# Nanobody substitutions at a surface loop of PilT

An exposed leucine sits at the centre of this site on the twitching motility protein PilT from Amygdalobacter, in a loop that mixes charged and hydrophobic side chains. Every structure and effect on binding described here comes from computation, not from experiment.

The target sequence, possibly one domain of the protein: MLKLIVGVKGSGKTSRLVDELNKQANGPERNIICIERGNRLDLLVNPRVRLIDINEYPVHSLEQLLSFIAGLNARDYDITDIFIDSICKVADIKIQEVNIKDFLEQLALLSNQTKTIITGIVTSDVADLDPSLKQYIE

The starting nanobody, numbered sequentially rather than by an antibody scheme: DVQLVESGGGVVQPGGSLRLSCVASGYSVSNSASGWYRQAPGKEREKVAHILVSGQAFYADSAKGRFTISRDESKNTVYLQMNSLRPEDTAAYYCRAFVIETDSDYWGQGTLVTVSS

Co-folded model of the target and the binder:
């Protein structure tokens, strides 16, 4: 299941993602990955969460991000949750220059196929997003 | 401006204790997550302890049972109480905070801890 946290810059998206991430980390059967660019979240999360700094990997497009996520699941079938703070920052893209809808639909399919809950941040006004994406918005 | 100032480092014998202090200015420690990191010569920096915005604390395996992180809102200070110190605890210790108001993290300048007989 794909979940999106959508909002403009400064609207509390990181806090909402971190609250959900830490809530899930209390579950004994949860295997949680959080993908960020940099090491900003290190103080905000339960140590059971595996933080990935995407700067350590050659991910600079939505296609590369999708392949990276698929690779994580192929290596570790026990992953239950993947959090992405944020999709555009992690993919190193500008939302107006890409087909974010196509990517999110492919990500939702991957989430269903791998039975992994994927929660991603999208920095945008909800009104600027394709209406079909409302089904994923929390 | 946000500023973090560490103190309390020094030279101590094995088995001794030190309390490190990190005095914060420009924000409230109750609205931040805070942590202590250390870097020994020739080694990578490692997180030793951190305290979430909620107040829940976590420790590295090397620190569990010996170190305690806490914060005092009235003094706007984060502490690291270090007990049963060992020579391998010798390092520069750094305070780090994530500040909600600025949505950014900040580092102190560090304080030296030397554990030697």
């Amino acid at each position: 299941m794909l979940k999106l946290i959508v909002g403009v810059k400064g609207s509390g998206k990181t806090s909402r993602l971190v609250d959900e991430l830490n809530k899930q980390a209390n579950g004994p059967e949860r295997n949680i990955i959080c993908i960020e660019r940099g090491n900003r979240l290190d103080l905000l999360v339960n140590p059971r969460v595996r933080l990935i700094d995407i700067n350590e990997y050659p991910v600079h497009s939505l296609e590369q991000l999708l392949s990276f996520i698929a690779g994580l699941n192929a290596r570790d079938y026990d992953i239950t949750d993947i959090f992405i703070d944020s999709i555009c920052k992690v993919a190193d893209i500008k939302i107006q220059e890409v087909n974010i809808k196509d990517f999110l639909e492919q990500l939702a399919l991957l989430s269903n196929q791998t039975k992994t809950i994927i929660t991603g941040i999208v920095t945008s006004d909800v009104a600027d997003l394709d209406p079909s994406l409302k089904q994923y918005i929390e | 401006d946000v500023q973090l100032v560490e103190s309390g480092g020094g030279v101590v014998q094995p088995g001794g204790s030190l309390r490190l202090s990190c005095v914060a200015s420009g924000y409230s420690v109750s609205n931040s997550a805070s942590g202590w990191y250390r870097q020994a010569p020739g080694k990578e920096r490692e997180k030793v302890a951190h305290i979430l915005v909620s107040g829940q604390a976590f420790y590295a395996d090397s620190a569990k049972g010996r170190f305690t992180i806490s914060r005092d809102e009235s003094k706007n200070t984060v502490y690291l109480q270090m007990n049963s110190l060992r020579p391998e605890d010798t390092a520069a210790y750094y305070c780090r905070a994530f500040v909600i108001e600025t949505d950014s993290d900040y580092w102190g300048q560090g304080t030296l801890v030397t554990v030697s007989s």

That leucine, target Leu43, initially lies against binder Ala33, Tyr37, His50 and Arg96. Target Arg40 and Asp42 supply charges on one side of it, and Leu44 through Pro47 offer a largely nonpolar surface on the other. Each design modifies the baseline, meaning the best binder so far.

## Design 1: p.Leu52Met, p.Phe58Leu and p.Asp103Glu

Together, p.Leu52Met, p.Phe58Leu and p.Asp103Glu have a strongly negative predicted effect. In the starting CDR2, Leu52 rests on target Leu44 and Val45, and Phe58 on target Asn46 and Pro47. Asp103 in CDR3 pairs with target Arg40. The variant cannot be placed reliably, so no single substitution can be blamed.

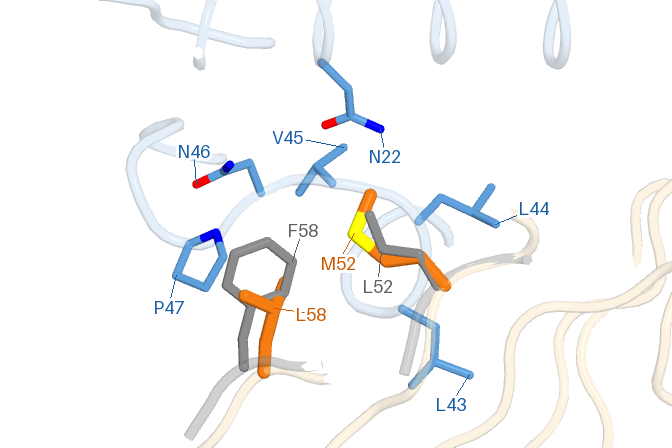
p.Leu52Met and p.Phe58Leu near target Leu44 to Pro47, with old side chains gray, new ones orange and target residues blue. The close-ups each come from a single predicted structure, whose polar contacts are dashed; the discussion ignores those that don't recur across predictions.

## Design 2: p.Phe98Gln

The predicted effect of p.Phe98Gln in CDR3 is positive. Phenylalanine lies against target Arg40 and Leu44, whereas glutamine contacts Leu43 and Leu44 and hydrogen-bonds to the backbone of Asp42 and Leu43. An amide probably suits this loop because it can satisfy exposed main-chain groups, which a phenyl ring cannot.

Elsewhere, binder Ala33, Gln56 and Ile100 gain contacts with target Leu44, Asn26 and Thr14, respectively, while framework Tyr37 and Lys47 lose their hydrogen bonds to target Asp42. This design becomes the baseline.

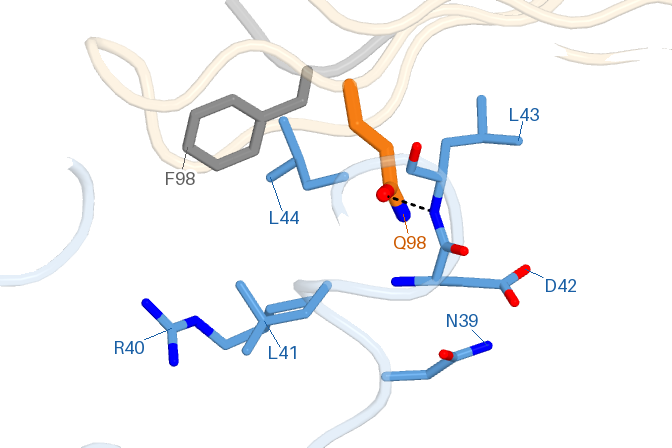
p.Phe98Gln beside target Arg40, Asp42, Leu43 and Leu44.

## Design 3: p.Gly35Arg

For p.Gly35Arg in CDR1, the predicted effect is strongly negative. Gly35 only grazes target Leu43, and the arginine variant has no dependable bound model. The surroundings in this particular baseline may not accommodate so long a side chain.

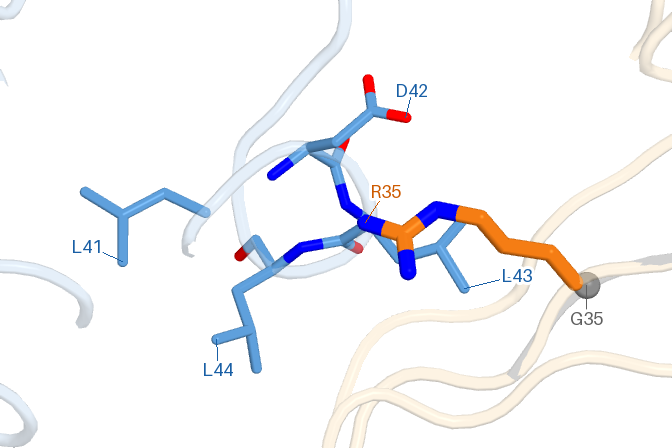
p.Gly35Arg overlaid on the baseline pose, near target Asp42 and Leu43.

## Design 4: p.Leu52Trp

p.Leu52Trp has a large negative predicted effect. The CDR2 leucine meets target Leu44 and Val45, a match of aliphatic surfaces, but with tryptophan the binder's placement is uncertain. The rigid indole is plausibly too bulky, although it is also hydrophobic.

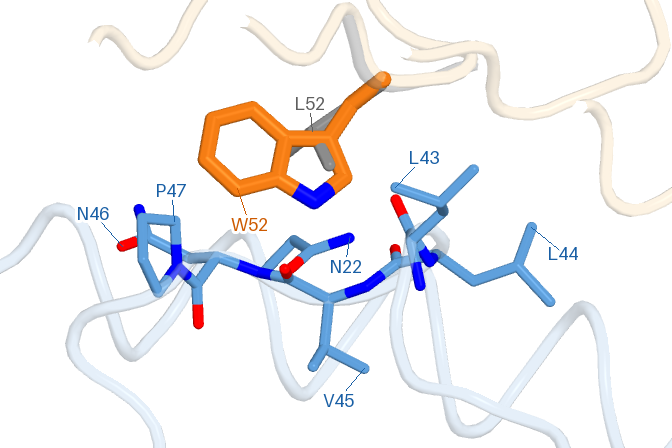
p.Leu52Trp overlaid on the baseline pose, near target Leu44 and Val45.

## Design 5: p.Leu52Tyr

With p.Leu52Tyr, the predicted effect is strongly negative. No trustworthy arrangement replaces the leucine's contact with target Leu44 and Val45. As with tryptophan, this suggests that the patch prefers a compact, branched side chain to a flat ring.

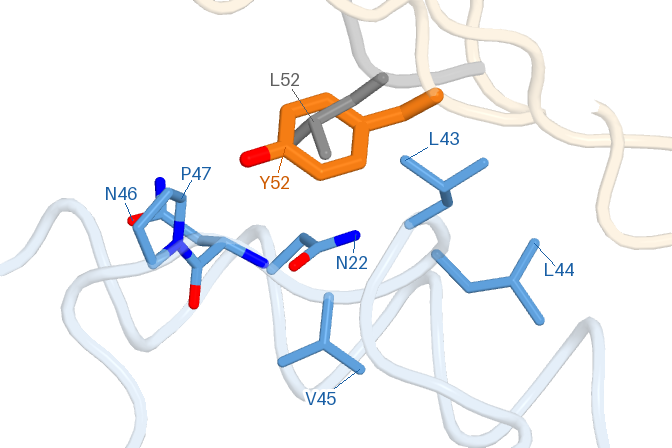
p.Leu52Tyr with target Asn22, Leu44 and Val45.

## Design 6: p.Ala33Leu, p.Ser34Ile and p.Arg96Tyr

Combining p.Ala33Leu, p.Ser34Ile and p.Arg96Tyr gives a strongly negative predicted effect. In the baseline CDR1, Ala33 contacts target Leu43 and Leu44, and Ser34 brushes Leu43. Arg96 in CDR3 lies along target Leu43 and forms a salt bridge with Asp42. The variant yields no reliable complex; added bulk, lost charge or both could be responsible.

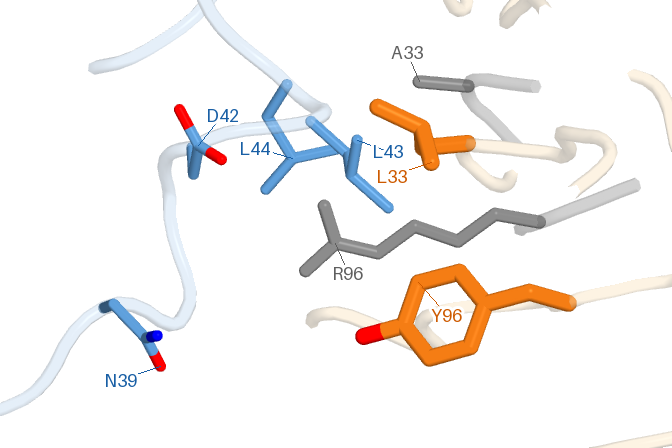
p.Ala33Leu and p.Arg96Tyr around target Asp42, Leu43 and Leu44.

## Design 7: p.Ser34Ala, p.Val53Ile and p.Phe58Leu

The predicted effect of p.Ser34Ala, p.Val53Ile and p.Phe58Leu is strongly negative. Binder residue 34 stays at the fringe of target Leu43, while Ile53 gains packing against target Leu44 and binder Gln98 bonds to that residue's backbone. However, Leu58 keeps only target Pro47, where phenylalanine also covers Asn46, and binder Gln56 loses its hydrogen bond to target Asn26. These CDR2 losses may outweigh the gains, though the substitutions are not separated.

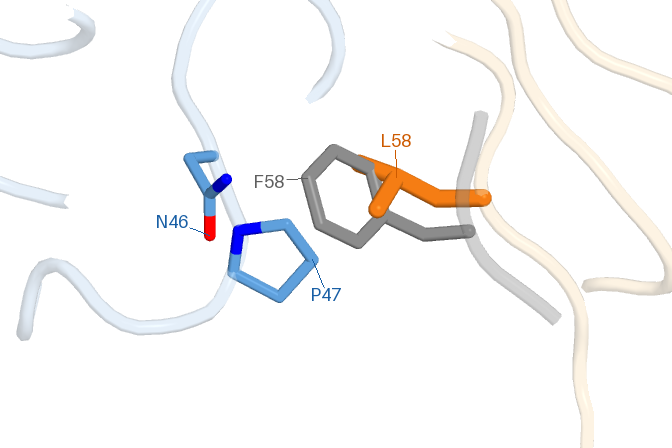
p.Phe58Leu beside target Asn46 and Pro47.

## Design 8: p.Ala33Val

On its own, p.Ala33Val produces a large negative predicted effect. The alanine methyl sits against target Leu43 and Leu44, and the valine variant cannot be positioned with confidence. Space here seems too tight for a larger side chain, which also fits the result with leucine in design 6.

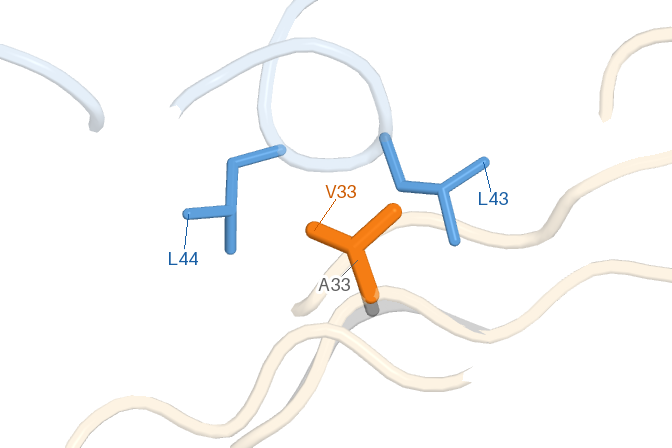
p.Ala33Val overlaid on the baseline pose, with target Leu43 and Leu44.

## Design 9: p.Ala33Gly and p.Asp103Glu

Pairing p.Ala33Gly with p.Asp103Glu has a positive predicted effect. Glycine gives up most of alanine's contact with target Leu43 and Leu44. Glu103 keeps aspartate's packing and salt bridge with target Arg40, adds a hydrogen bond to it through the binder backbone, and forms a salt bridge with target Lys89. Framework Tyr37 and Lys47 also re-engage target Asp42.

Glutamate's extra methylene plausibly provides the reach to Lys89, and glycine may ease crowding, but their contributions are not isolated. Both enter the baseline.

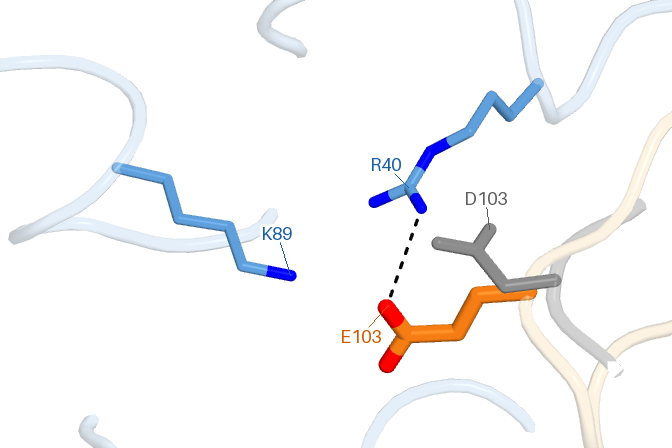
p.Asp103Glu with target Arg40 and Lys89.

## Design 10: p.Ser34Asn

The predicted effect of p.Ser34Asn is essentially neutral. Serine and asparagine alike make only marginal contact with target Leu43, so the amide appears to add nothing useful. The baseline keeps Ser34.

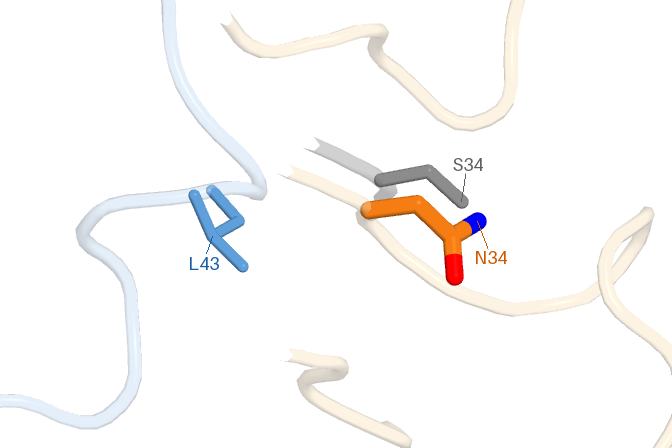
p.Ser34Asn near target Leu43.

## Design 11: p.Val53Leu

p.Val53Leu in CDR2 leaves predicted binding about unchanged. Leucine settles against target Leu44, which the shorter valine scarcely reaches. This added nonpolar contact brings no clear benefit, and the substitution is not adopted from this design.

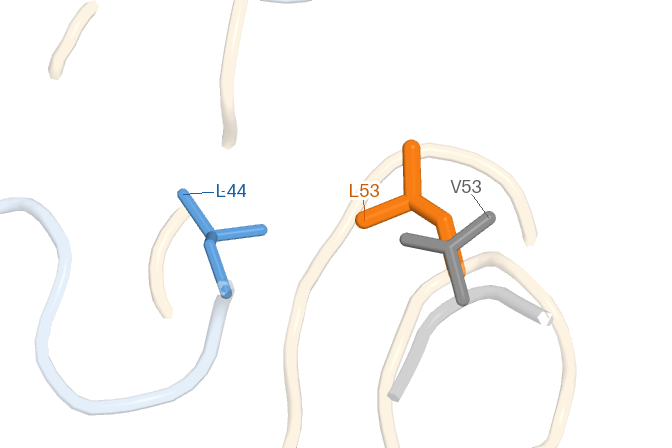
p.Val53Leu near target Leu44.

## Design 12: p.Gly35Arg, p.Val53Leu and p.Val99Ile

For p.Gly35Arg, p.Val53Leu and p.Val99Ile together, the predicted effect is positive. Where glycine merely skims target Leu43, Arg35 lies against it and engages target Asp42 through a salt bridge and a hydrogen bond to its backbone. Binder residue 53 hardly reaches target Leu44 before or after, and residue 99 has no persistent target contact.

Framework Tyr37 and Lys47 lose their hydrogen bonds to target Asp42, and Tyr37 also leaves Leu43. Meanwhile, binder His50 gains a hydrogen bond to the backbone of target Leu43, and binder Glu101 gains contacts with target Gly12 and Thr14.

The contrast with design 3 suggests that Arg35 depends on context. Gly33 may make room for it, but binder positions 53, 99 and 103 also differ. All three substitutions join the baseline.

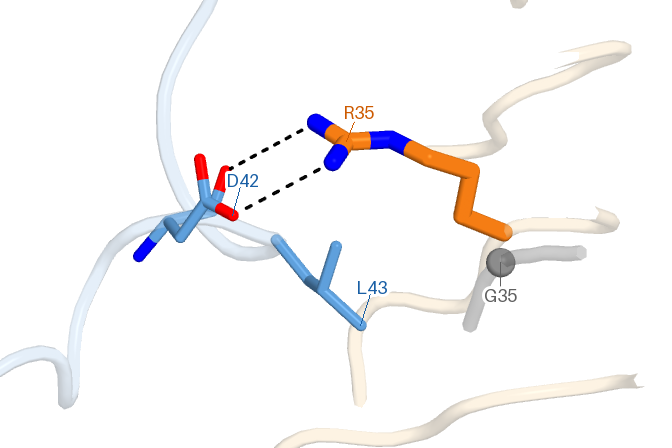
p.Gly35Arg with target Asp42 and Leu43.

## Design 13: p.Arg96Tyr and p.Ala97Tyr

p.Arg96Tyr with p.Ala97Tyr has a strongly negative predicted effect. In the baseline CDR3, Arg96 pairs with target Asp42 and flanks Leu43, which binder Ala97 only just meets. No credible complex emerges for the variant. The adjacent tyrosines remove a charge and may also crowd the base of CDR3.

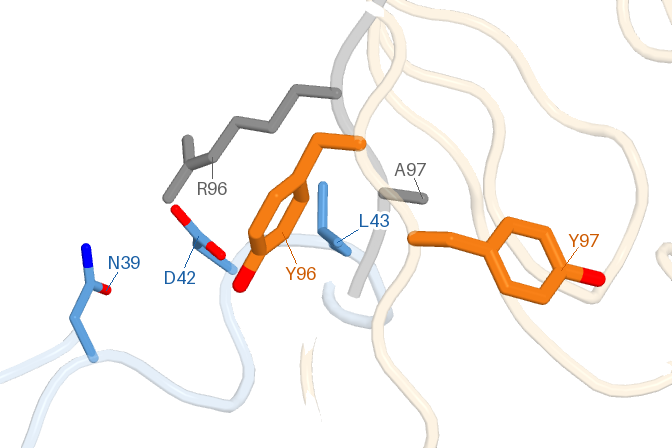
p.Arg96Tyr and p.Ala97Tyr near target Asn39, Asp42 and Leu43.

## Design 14: p.Arg96Tyr

When p.Arg96Tyr is made alone, the predicted effect is negative. Tyrosine preserves contact with target Leu43 but cannot form the salt bridge with Asp42, and the binder shifts. Its Leu52 trades target Leu44 for Leu43 and Pro47, and its Leu53 forms a main-chain hydrogen bond with Leu43. Binder Arg35 and His50 lose their bonds to the target backbone. Arg96 therefore seems to help hold the loop in register.

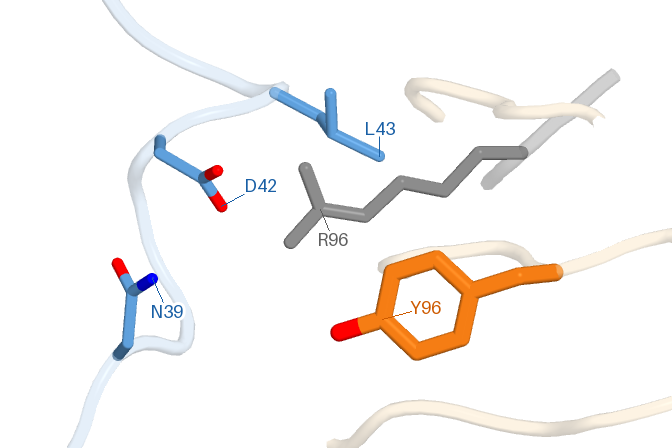
p.Arg96Tyr beside target Asn39, Asp42 and Leu43.

## Design 15: p.Ile100His and p.Glu103Asp

The CDR3 substitutions p.Ile100His and p.Glu103Asp have a negative predicted effect. Ile100 spans target Thr14, Ser15 and Leu44, whereas histidine contacts only Ser15, to which it hydrogen-bonds. Binder Glu101 loses its contact with target Gly12 and its bond to the Thr14 backbone. Asp103 retains the salt bridges with target Arg40 and Lys89, so reach alone does not distinguish the two acids here. Lost nonpolar packing at position 100 is the likelier cause, though it is not tested alone.

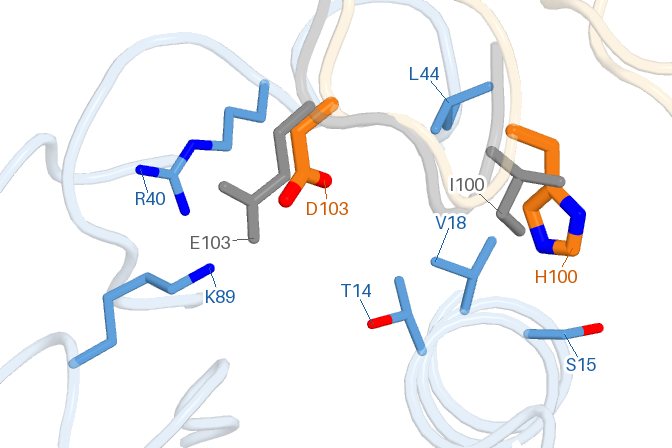
p.Ile100His and p.Glu103Asp with target Thr14, Ser15, Arg40, Leu44 and Lys89.

## Design 16: p.Arg96Lys

For p.Arg96Lys, the predicted effect is strongly negative. Lysine keeps the charge, yet loses the salt bridge with target Asp42 and most contact with Leu43. As with tyrosine, CDR2 contacts rearrange, and binder Arg35 and His50 lose their bonds to the target backbone. The position apparently needs arginine's length and flat guanidinium group as well as its charge.

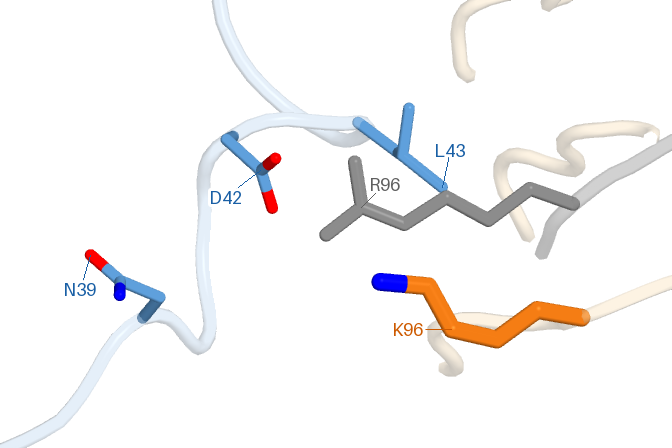
p.Arg96Lys beside target Asn39, Asp42 and Leu43.

## Design 17: p.Leu52Arg

p.Leu52Arg carries a large negative predicted effect. Leucine covers target Leu44 and Val45, while the arginine variant has no convincing bound arrangement. A long, charged side chain is probably a poor match for this nonpolar patch, consistent with a preference for leucine's size and shape.

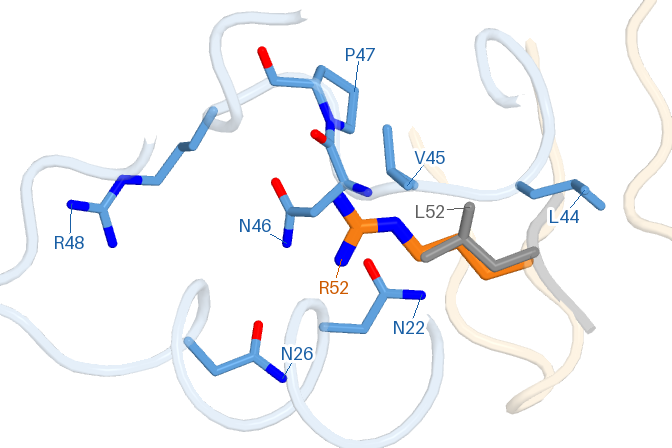
p.Leu52Arg overlaid on the baseline pose, near target Leu44, Val45 and Arg48.

## Design 18: p.Ser34Thr, p.Gln98Phe and p.Glu103Gly

With p.Ser34Thr, p.Gln98Phe and p.Glu103Gly, the predicted effect is strongly negative. Thr34 loses serine's faint contact with target Leu43. Phe98 lies against target Arg40, Leu43 and Leu44 but lacks glutamine's hydrogen bonds to the backbone of Asn39, Asp42 and Leu43. Gly103 gives up the salt bridges with target Arg40 and Lys89, and binder Glu101 loses target Gly12 and Thr14. The combined loss of polar contacts plausibly explains the result.

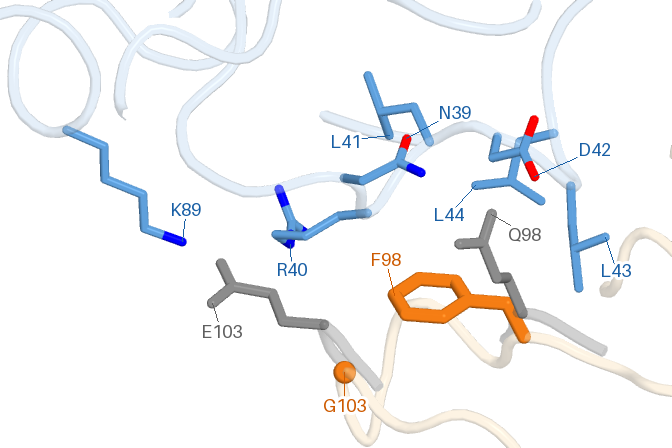
p.Gln98Phe and p.Glu103Gly with target Asn39 to Leu44 and Lys89.

## The resulting nanobody

Design 12 is the best overall, carrying p.Ala33Gly, p.Gly35Arg, p.Val53Leu, p.Phe98Gln, p.Val99Ile and p.Asp103Glu. Relative to the start, the predicted effect is strongly positive, and the interface is modelled with confidence.

Its sequence: DVQLVESGGGVVQPGGSLRLSCVASGYSVSNSGSRWYRQAPGKEREKVAHILLSGQAFYADSAKGRFTISRDESKNTVYLQMNSLRPEDTAAYYCRAQIIETESDYWGQGTLVTVSS

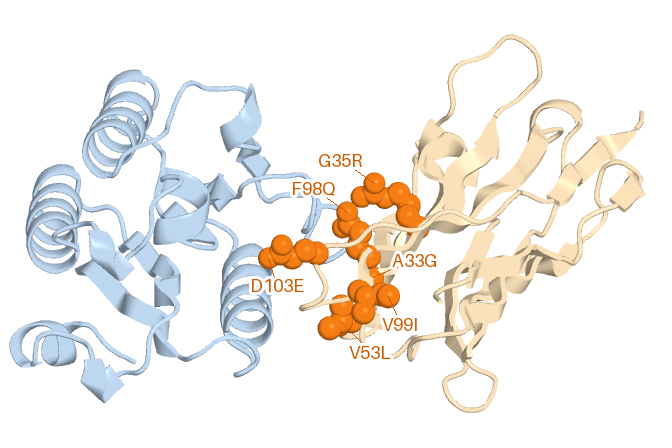
The whole final complex, with the target pale blue, the binder pale orange and side chains that differ from the start as orange spheres.

## What this target wants from a binder

The predictions favor a binder that surrounds target Leu43 while satisfying the polar groups beside it. Gln98 supplies an amide for the loop's backbone, and Arg96 and Arg35 both flank that leucine and pair with target Asp42. Arg35 is favored only in a background that includes Gly33 and other substitutions.

Around this centre, the models favor leucine at binder position 52 for target Leu44 and Val45. With less direct evidence, they favor aromatic Phe58 over target Asn46 and Pro47, aliphatic Ile100 between target Thr14, Ser15 and Leu44, and an acid at position 103 for target Arg40 and Lys89. Binder His50, Gln56 and Glu101 add hydrogen bonds but are never varied.

The predictions disfavor side chains larger than alanine at binder position 33, aromatic rings or arginine at 52, tyrosine or even lysine at 96, and phenylalanine in place of the hydrogen-bonding glutamine at 98.